The starting design is an antibody Fv directed at a DUF1876 domain-containing protein from Nocardia. It lies across a target helix and the neighbouring strand and loops. All structures and binding effects described here are computed, not measured.

Target sequence: MTIDADAFLATRRLRIGDSDVHVTIGVPHRRGSTEDVQYCCNIAIDGLSTDPVRLQAISPSVGQTLEIALSAVTQRLDVGVNDFLADAHLGSPARTR

Starting design: VH: EVQLVESGGGLVKPGGSLRLSCAASGFRFSNNSMHWVRQTPEKRLEWVATITILSMYKYFPDSVKGRFTISRDNAKNSLYLQMNSLRAEDTAVYYCARLPAGQHLNEENIEHVWGQGTTVTVSS VL: DIVMTQTPLSLSVTPGQPASISCKSSQRLWLNNGGDALNWYLQKPGQSPQLLIYYLLNRESGVPDRFSGSGSGTDFTLKISRVEAEDVGVYYCMQTLWYEITFGGGTKVEIK

This is the structural model for those sequences.
Amino acid sequence: MTIDADAFLATRRLRIGDSDVHVTIGVPHRRGSTEDVQYCCNIAIDGLSTDPVRLQAISPSVGQTLEIALSAVTQRLDVGVNDFLADAHLGSPARTR
Amino acid sequence: EVQLVESGGGLVKPGGSLRLSCAASGFRFSNNSMHWVRQTPEKRLEWVATITILSMYKYFPDSVKGRFTISRDNAKNSLYLQMNSLRAEDTAVYYCARLPAGQHLNEENIEHVWGQGTTVTVSS
Amino acid sequence: DIVMTQTPLSLSVTPGQPASISCKSSQRLWLNNGGDALNWYLQKPGQSPQLLIYYLLNRESGVPDRFSGSGSGTDFTLKISRVEAEDVGVYYCMQTLWYEITFGGGTKVEIK
């Protein structure tokens, strides 16, 4: 399966101190051979520092990969999962309307 | 400092029940999958339960499936193992652990953390 | 289940001599990023297991460089280049590829 470069599952903008931070959690995609199935989820955090953060979560399932992505993002931002999700936008906002 | 502290172990008769607790501190507990691992008197290490970050998935080996349940209370930074229908072979030291099983990032390592263990003895 | 077979069961070593412990898995443990989900632990008497090596090759912070991991496919090795008295205990390999965790049977290392 080929993943569109603009496709993402969730995005959030938030303010941390005086910084505007933008977080993107990509749609998990299948990687590897047919015998060694892995799902990968690309994560982008911009605006937290001068260097962008790019992570990839890896797991045997789509749901577990998303849980890992939420864990990685919320740890990096030092926020709770429920607080992060409360203002997150689902889907690809740049592609709607 | 990252810590895991188990409690609730004790002596119980076969067929009995026991509930273990694990208090976590020094990390954001709600953001981590958690595990129970036991060490038998023969010094073998055996995994017994996993609960994922949002409690969406729970995993058990066949040896305890249907008898043990795992739960977490993220507001209290606590992990639980409910053990029912206990057998003599369940006698072990039970560890609470944070491990990277099924949780892989390409640039970061999930720190391995073990508690000090709590002893469960199942005998007549 | 992924079966982990660890050899030898015990090892008696003269101080300053090398030691090698083998662990074999019933299937590959590699991750898409090129690493293997294979870890090595030491349990000293009276203590909880302590991590030595994670993801096949990486030493945990504070672990001396005389410990090294290696392997490919399903065959993995922990090497201790010069065994010291403080290295006594039981060594375990542990696979963490998916949520089902399995351990090798352990290798007791003693000083002659």

Numbering is sequential along each chain, not by an antibody scheme. Heavy-chain CDR-H1 and CDR-H2 follow the target helix from Gln64 to Thr74 and reach Asp78 beyond it. CDR-H3 sits between that helix and the strand carrying target Gln56 and Ile58, making backbone hydrogen bonds to both residues. The light chain covers target Asp36, Gln38 and the region around Pro60. Each mutant is built on, and compared with, the best design so far, called the incumbent.

## Mutant 1: heavy-chain 103

Valine in place of heavy-chain Gln103 ranks about the same, so the starting design stays. Glutamine rests against target Ile68, whereas the shorter valine hardly reaches it, suggesting that this particular contact contributes little.

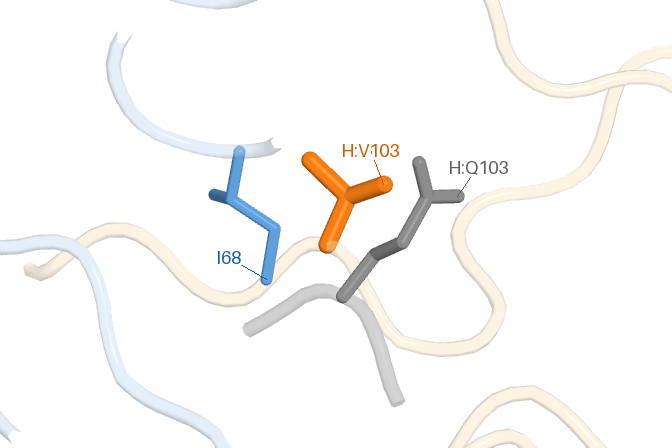
Valine in place of heavy-chain Gln103 near target Ile68, with the old side chain gray, the new one orange and the target blue. Each close-up shows one of several predicted models, with close polar atoms joined by dashes; some don't hold up in repeat predictions, and the text doesn't count them.

## Mutant 2: heavy-chain 30, 52 and 100

Glutamate in place of heavy-chain Ser30, serine in place of Thr52 and glutamine in place of Pro100 are together predicted to improve binding. All three carry forward.

Ser30 has no steady partner, while the longer glutamate reaches target Gly80 and Val81. Serine keeps threonine's hydrogen bond to target Glu67, although heavy-chain Met56 loses contact there. Position 100 has no stable target contact before or after. The added reach may help, but no swap is tested alone.

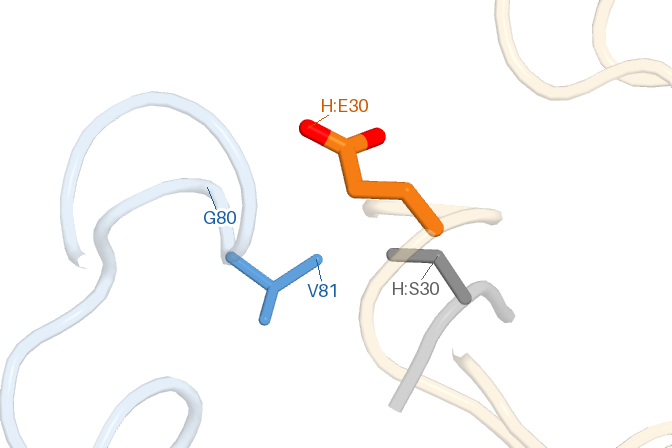
Glutamate in place of heavy-chain Ser30, with target Gly80 and Val81.

## Mutant 3: heavy-chain 104

Leucine in place of heavy-chain His104 is expected to enhance affinity and joins the incumbent. Histidine at this stage contacts only target Ala72; leucine lies against Ala57, Ile68 and Ala72. This nonpolar patch between strand and helix probably suits a branched hydrocarbon better than a polar ring. Heavy-chain Gln103 also gains a backbone hydrogen bond with target Ile58.

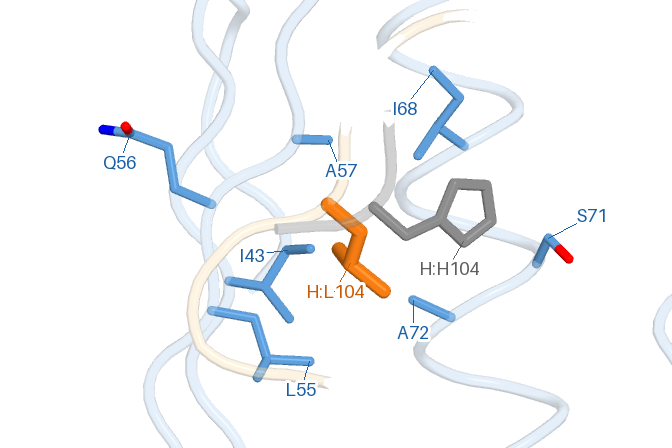
Leucine in place of heavy-chain His104, among target residues including Ala57, Ile68 and Ala72.

## Mutant 4: heavy-chain 31 and 103

With tyrosine in place of heavy-chain Asn31 and leucine in place of Gln103, the modelled interaction gets weaker, and neither is kept.

Asparagine hydrogen-bonds to target Thr74 and the backbone of Val79 and Val81. Tyrosine adds packing and a bond to target Asp78, but gives up the Thr74 and Val81 bonds. Heavy-chain Arg28 also loses contacts with target Asp78 and Val79, so the ring may be crowding its neighbour. Leucine keeps the backbone bond to target Ile58 and adds packing there.

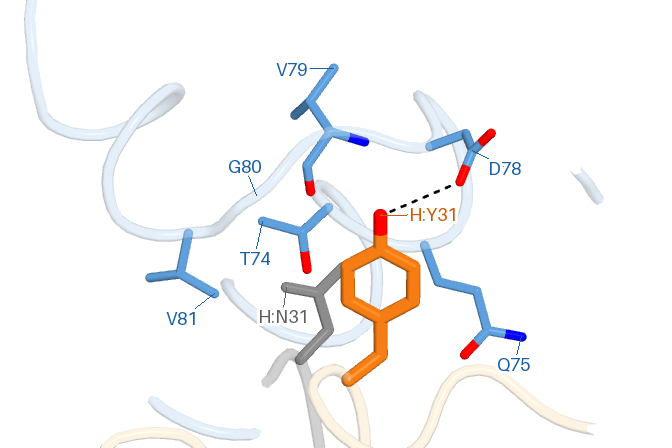
Tyrosine in place of heavy-chain Asn31, near target Thr74, Asp78, Val79 and Val81.

## Mutant 5: heavy-chain 30, light-chain 31

Isoleucine in place of heavy-chain Glu30, with histidine in place of light-chain Leu31, is computed to be unfavorable. The incumbent stays. Position 30 shifts from target Gly80 and Val81 to Val81 and Asn82. Leucine grazes target Gln38 and Ile58 through Pro60, while histidine brushes only Gln38. These modest changes do not reveal which swap is responsible.

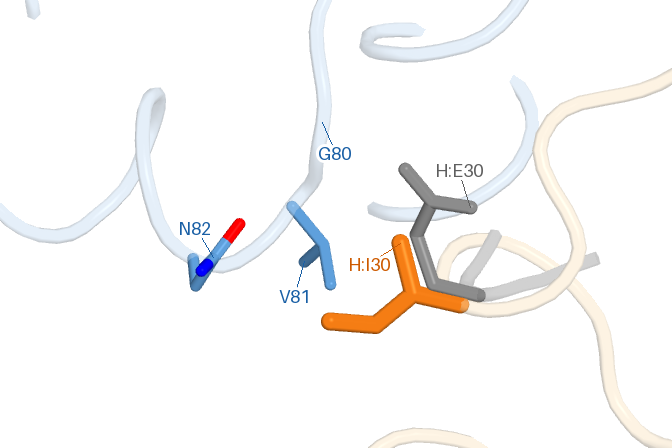
Isoleucine in place of heavy-chain Glu30, with target Gly80, Val81 and Asn82.

## Mutant 6: heavy-chain 31 and 52, light-chain 97

This mutant has proline in place of heavy-chain Asn31, histidine in place of heavy-chain Ser52 and isoleucine in place of light-chain Leu97. It ranks far worse and is dropped.

In the incumbent, Asn31 bonds to the target helix and following loop, Ser52 bonds to target Glu67, and Leu97 touches target Pro60. The mutant cannot be placed reliably, so its contacts are unknown. Proline's inability to donate hydrogen bonds and histidine's bulk are plausible causes.

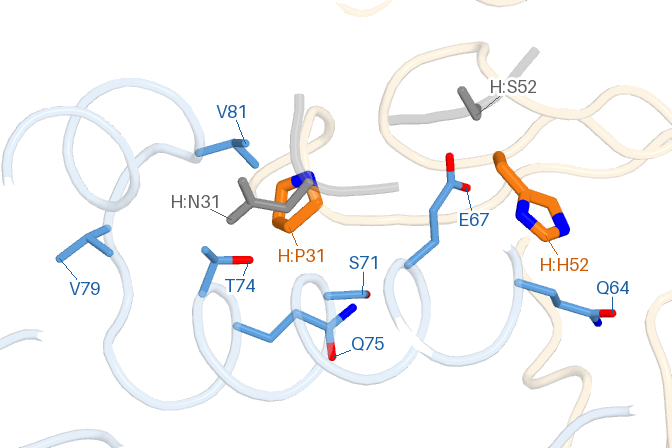
Proline and histidine in place of heavy-chain Asn31 and Ser52, with target Glu67, Ser71, Thr74 and Val79.

## Mutant 7: heavy-chain 103

Tyrosine in place of heavy-chain Gln103 leaves predicted binding essentially unchanged and is not adopted. The backbone bond to target Ile58 persists, and the ring now leans on that residue while heavy-chain Leu105 loses contact with it. Position 103 seems to work mainly through its backbone.

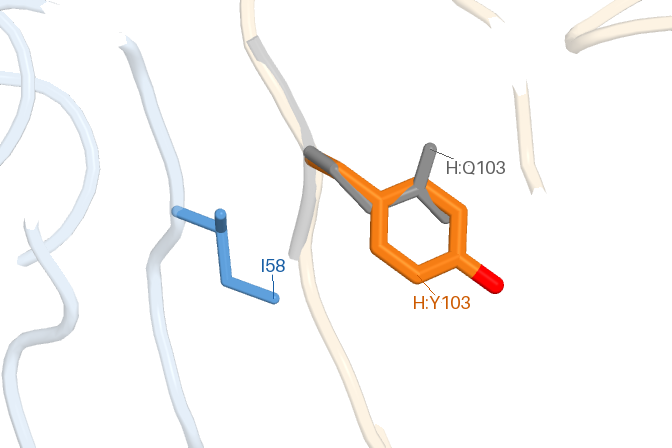
Tyrosine in place of heavy-chain Gln103, beside target Ile58.

## Mutant 8: heavy-chain 54, 102 and 107

Valine in place of heavy-chain Leu54, with phenylalanine in place of both Gly102 and Glu107, is expected to reduce affinity. None carries forward.

The shorter valine loses leucine's packing against target Val81 and Leu85. Phe102 meets target Ile68, which glycine only skims. Phe107 touches target Leu55 and Ala72 but cannot replace glutamate's salt bridge to Arg76. Either loss could outweigh the added aromatic contact.

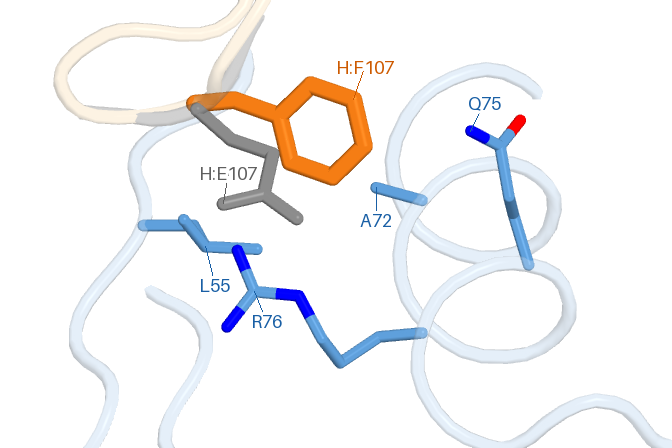
Phenylalanine in place of heavy-chain Glu107, with target Leu55, Ala72, Gln75 and Arg76.

## Mutant 9: heavy-chain 28 and 102, light-chain 99

Glutamate in place of heavy-chain Arg28, leucine in place of heavy-chain Gly102 and aspartate in place of light-chain Tyr99 are predicted to impair binding severely. The incumbent stands.

Arg28 forms a salt bridge with target Asp78, Gly102 sits lightly between strand and helix, and Tyr99 contacts target Gln64 and bonds to Glu67. No trustworthy arrangement emerges for the mutant. Its new acids may repel target Asp78 and Glu67, though the swaps cannot be separated.

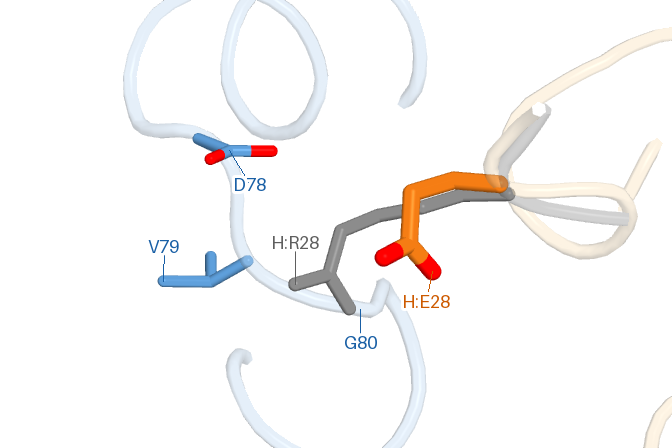
Glutamate in place of heavy-chain Arg28, with target Asp78, Val79 and Gly80.

## Mutant 10: heavy-chain 31 and 54

With tryptophan in place of heavy-chain Asn31 and methionine in place of Leu54, the modelled interaction gets much weaker. Both are discarded.

Tryptophan covers target Thr74, Gln75, Asp78 and Val79 but lacks asparagine's side-chain hydrogen bonds. As with tyrosine, heavy-chain Arg28 loses contacts, again suggesting crowding. Methionine also leaves the hydrophobic target pair Val81 and Leu85 for Glu67, which may add to the cost.

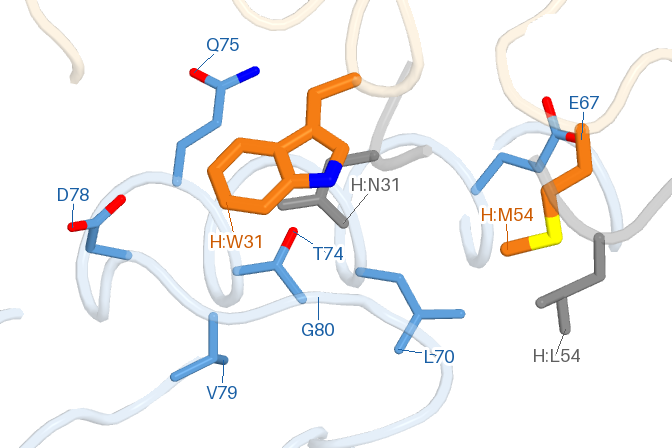
Tryptophan and methionine in place of heavy-chain Asn31 and Leu54, near target Glu67, Thr74, Gln75 and Asp78.

## Mutant 11: heavy-chain 30 and 103

Threonine in place of heavy-chain Glu30, paired with leucine in place of Gln103, ranks worse and is set aside. Threonine scarcely reaches target Val81, where glutamate lies against both Gly80 and Val81. Leucine retains the backbone bond to target Ile58 and adds packing. Given the tolerance of position 103, lost reach at 30 is the likelier cause.

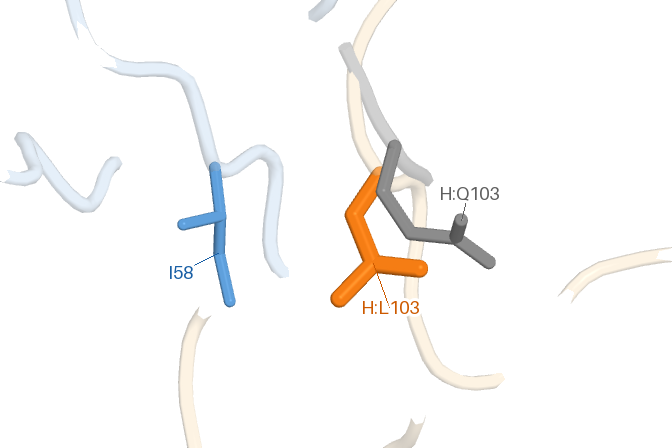
Leucine in place of heavy-chain Gln103, beside target Ile58.

## Mutant 12: heavy-chain 106, light-chain 30 and 32

Proline in place of heavy-chain Asn106, phenylalanine in place of light-chain Trp30 and alanine in place of light-chain Asn32 are computed to be roughly neutral and are not kept.

Proline preserves contact with target Leu55, and phenylalanine with Gln38, while alanine loses a backbone bond to Gln38. The salt bridge to target Arg76 passes from heavy-chain Glu107 to Glu108, which may cushion the change.

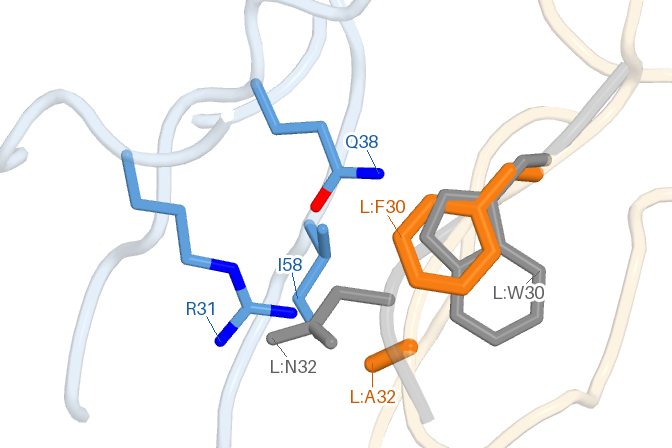
Phenylalanine and alanine in place of light-chain Trp30 and Asn32, with target Arg31, Gln38 and Ile58.

## Mutant 13: heavy-chain 53, light-chain 32 and 58

Leucine in place of heavy-chain Ile53, alanine in place of light-chain Asn32 and isoleucine in place of light-chain Asn58 rank about level with the incumbent, which stays.

Leucine keeps isoleucine's contacts with target Glu67, Ser71 and Val81 and adds Leu70. Alanine this time retains the backbone bond to target Gln38, which needs no side-chain amide. Light-chain position 58 has no steady partner either way.

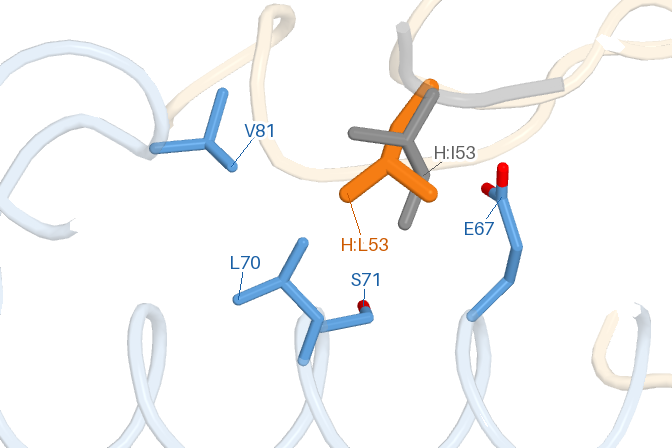
Leucine in place of heavy-chain Ile53, with target Glu67, Leu70, Ser71 and Val81.

## Mutant 14: heavy-chain 104

Glycine in place of heavy-chain Leu104 is predicted to impair binding, so leucine stays. Without a side chain, the packing against target Ala57, Ile68 and Ala72 disappears, as does the backbone bond between heavy-chain Gln103 and target Ile58. This mirrors mutant 3 and suggests that filling the patch also holds CDR-H3 against the strand.

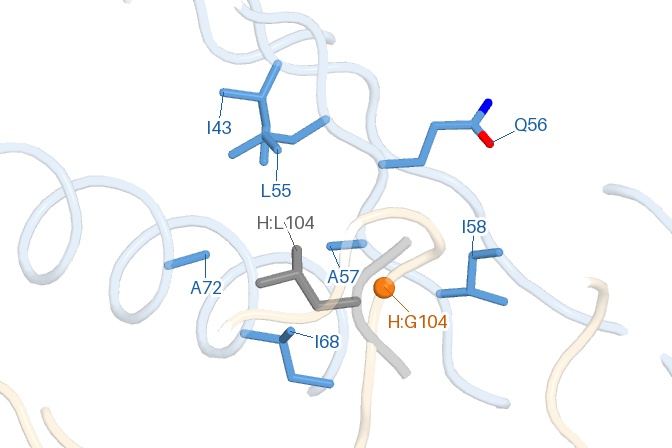
Glycine in place of heavy-chain Leu104, among target residues including Ala57, Ile58, Ile68 and Ala72.

## Mutant 15: heavy-chain 105, light-chain 31

Phenylalanine in place of both heavy-chain Leu105 and light-chain Leu31 is computed to be unfavorable and is dropped. At 105 the ring still touches target Gln56 but loses leucine's backbone bond to it and the contact with Ile58. At 31, a glancing contact with target Gln38 becomes closer. Disturbed strand pairing may explain the result, though neither swap is isolated.

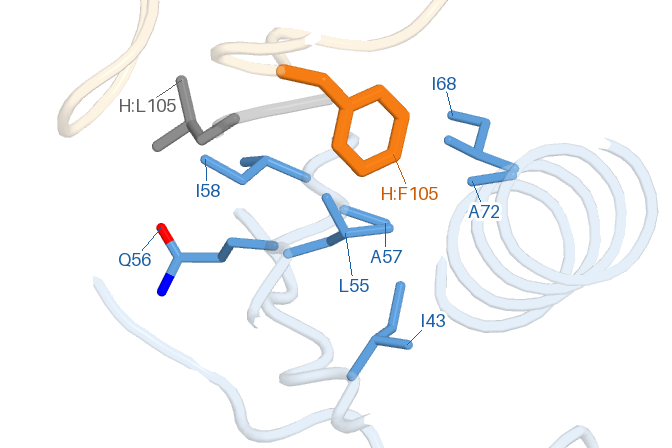
Phenylalanine in place of heavy-chain Leu105, near target Gln56, Ala57 and Ile58.

## Mutant 16: heavy-chain 53 and 103

Leucine in place of both heavy-chain Ile53 and Gln103 is expected to leave affinity about the same, and the incumbent remains. Leu53 adds contact with target Leu70 and a backbone bond to Glu67. Leu103 adds packing to its backbone bond with target Ile58. The extra contacts bring no clear predicted gain.

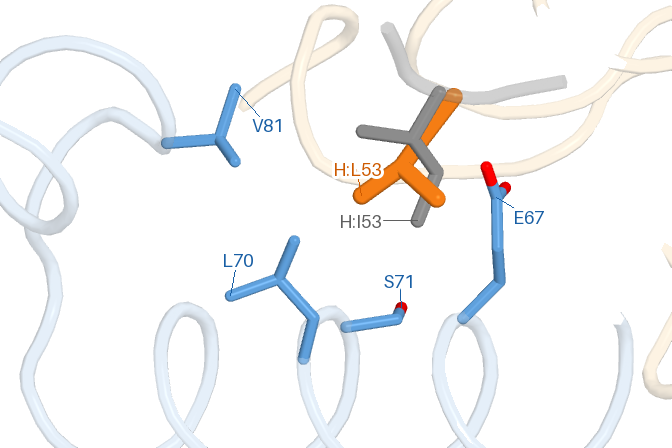
Leucine in place of heavy-chain Ile53, beside target Glu67, Leu70, Ser71 and Val81.

## Mutant 17: heavy-chain 107

With tyrosine in place of heavy-chain Glu107, the modelled interaction gets weaker, so glutamate is retained. Glutamate rests against target Leu55 and forms a salt bridge with Arg76, whereas tyrosine finds no lasting contact. The bridge from light-chain Arg28 to target Asp36 also goes. This single swap supports the inference that target Arg76 favors an acidic partner.

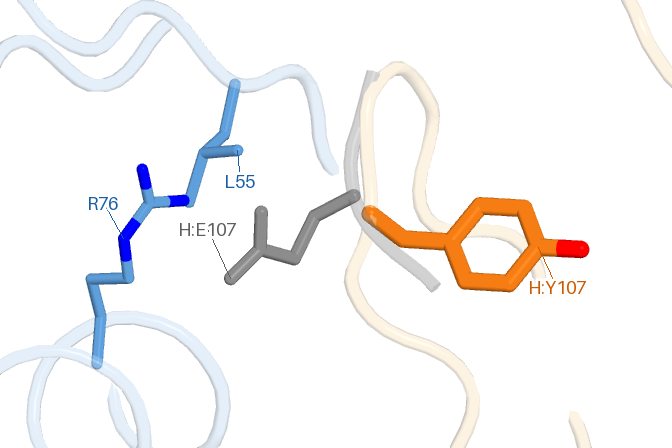
Tyrosine in place of heavy-chain Glu107, with target Leu55 and Arg76.

## Mutant 18: heavy-chain 53, light-chain 98

Leucine in place of both heavy-chain Ile53 and light-chain Trp98 is predicted to improve binding, and both carry forward.

Tryptophan contacts only target Pro60, while the smaller leucine fits against Pro60, Ser61 and Gln64. Target Gln64 also gains contact with heavy-chain Tyr59 and a hydrogen bond from light-chain Glu100. Leu53 trades packing against target Glu67 and Val81 for Leu70 and a backbone bond to Glu67. Its presence in two neutral mutants points toward the light-chain swap, but a joint effect remains possible.

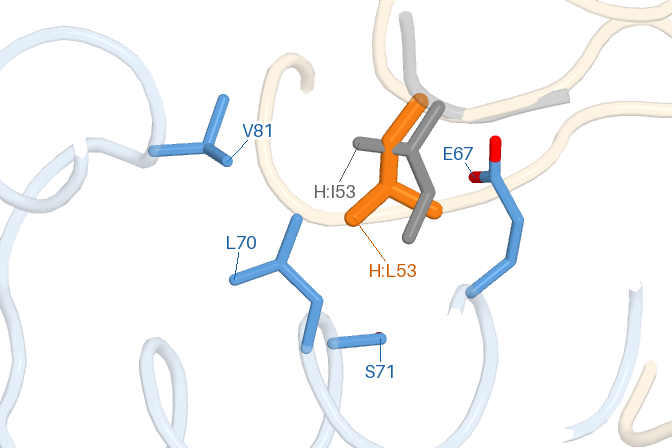
Leucine in place of heavy-chain Ile53, near target Glu67, Leu70, Ser71 and Val81.

## The resulting design

Mutant 18 is the best overall and ranks far better than the start, with a confidently predicted interface. It carries heavy-chain Glu30, Ser52, Leu53, Gln100 and Leu104, and light-chain Leu98.

Final design: VH: EVQLVESGGGLVKPGGSLRLSCAASGFRFENNSMHWVRQTPEKRLEWVATISLLSMYKYFPDSVKGRFTISRDNAKNSLYLQMNSLRAEDTAVYYCARLQAGQLLNEENIEHVWGQGTTVTVSS VL: DIVMTQTPLSLSVTPGQPASISCKSSQRLWLNNGGDALNWYLQKPGQSPQLLIYYLLNRESGVPDRFSGSGSGTDFTLKISRVEAEDVGVYYCMQTLLYEITFGGGTKVEIK

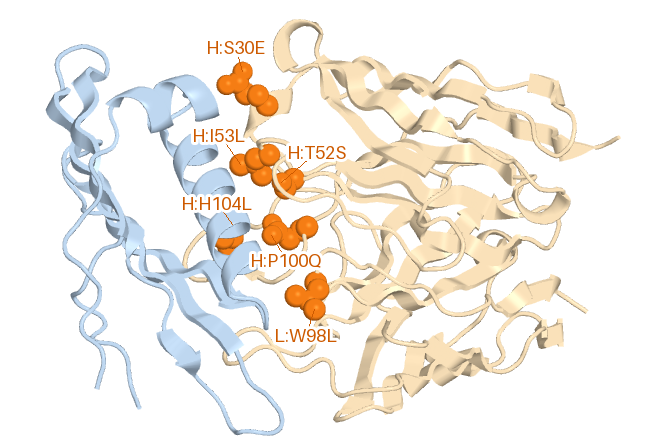
The whole final complex, with the target pale blue, the binder pale orange and side chains that differ from the start as orange spheres.

## What this target wants

The predictions most clearly favor an aliphatic side chain at heavy-chain 104, covering target Ala57, Ile68 and Ala72, and an acid at heavy-chain 107 facing target Arg76. Single swaps support both. Heavy-chain 103 and 105 pair with the target strand through their backbones; 103 accepts varied side chains, while leucine appears the safer choice at 105.

Evidence from combined swaps is less direct. On the heavy chain, it favors arginine at 28 opposite target Asp78, glutamate's reach at 30, a compact hydrogen-bonding asparagine at 31, a small hydroxyl residue at 52 and leucine at 54 against target Val81 and Leu85. On the light chain, it favors leucine at 98 and tyrosine at 99 around target Gln64.

The predictions disfavor glycine or histidine at heavy-chain 104, aromatics at heavy-chain 107, and combinations that put proline or large rings at heavy-chain 31 or acids opposite target Asp78 and Glu67. Added bulk tends to rank worse when it costs an existing salt bridge or hydrogen-bond network.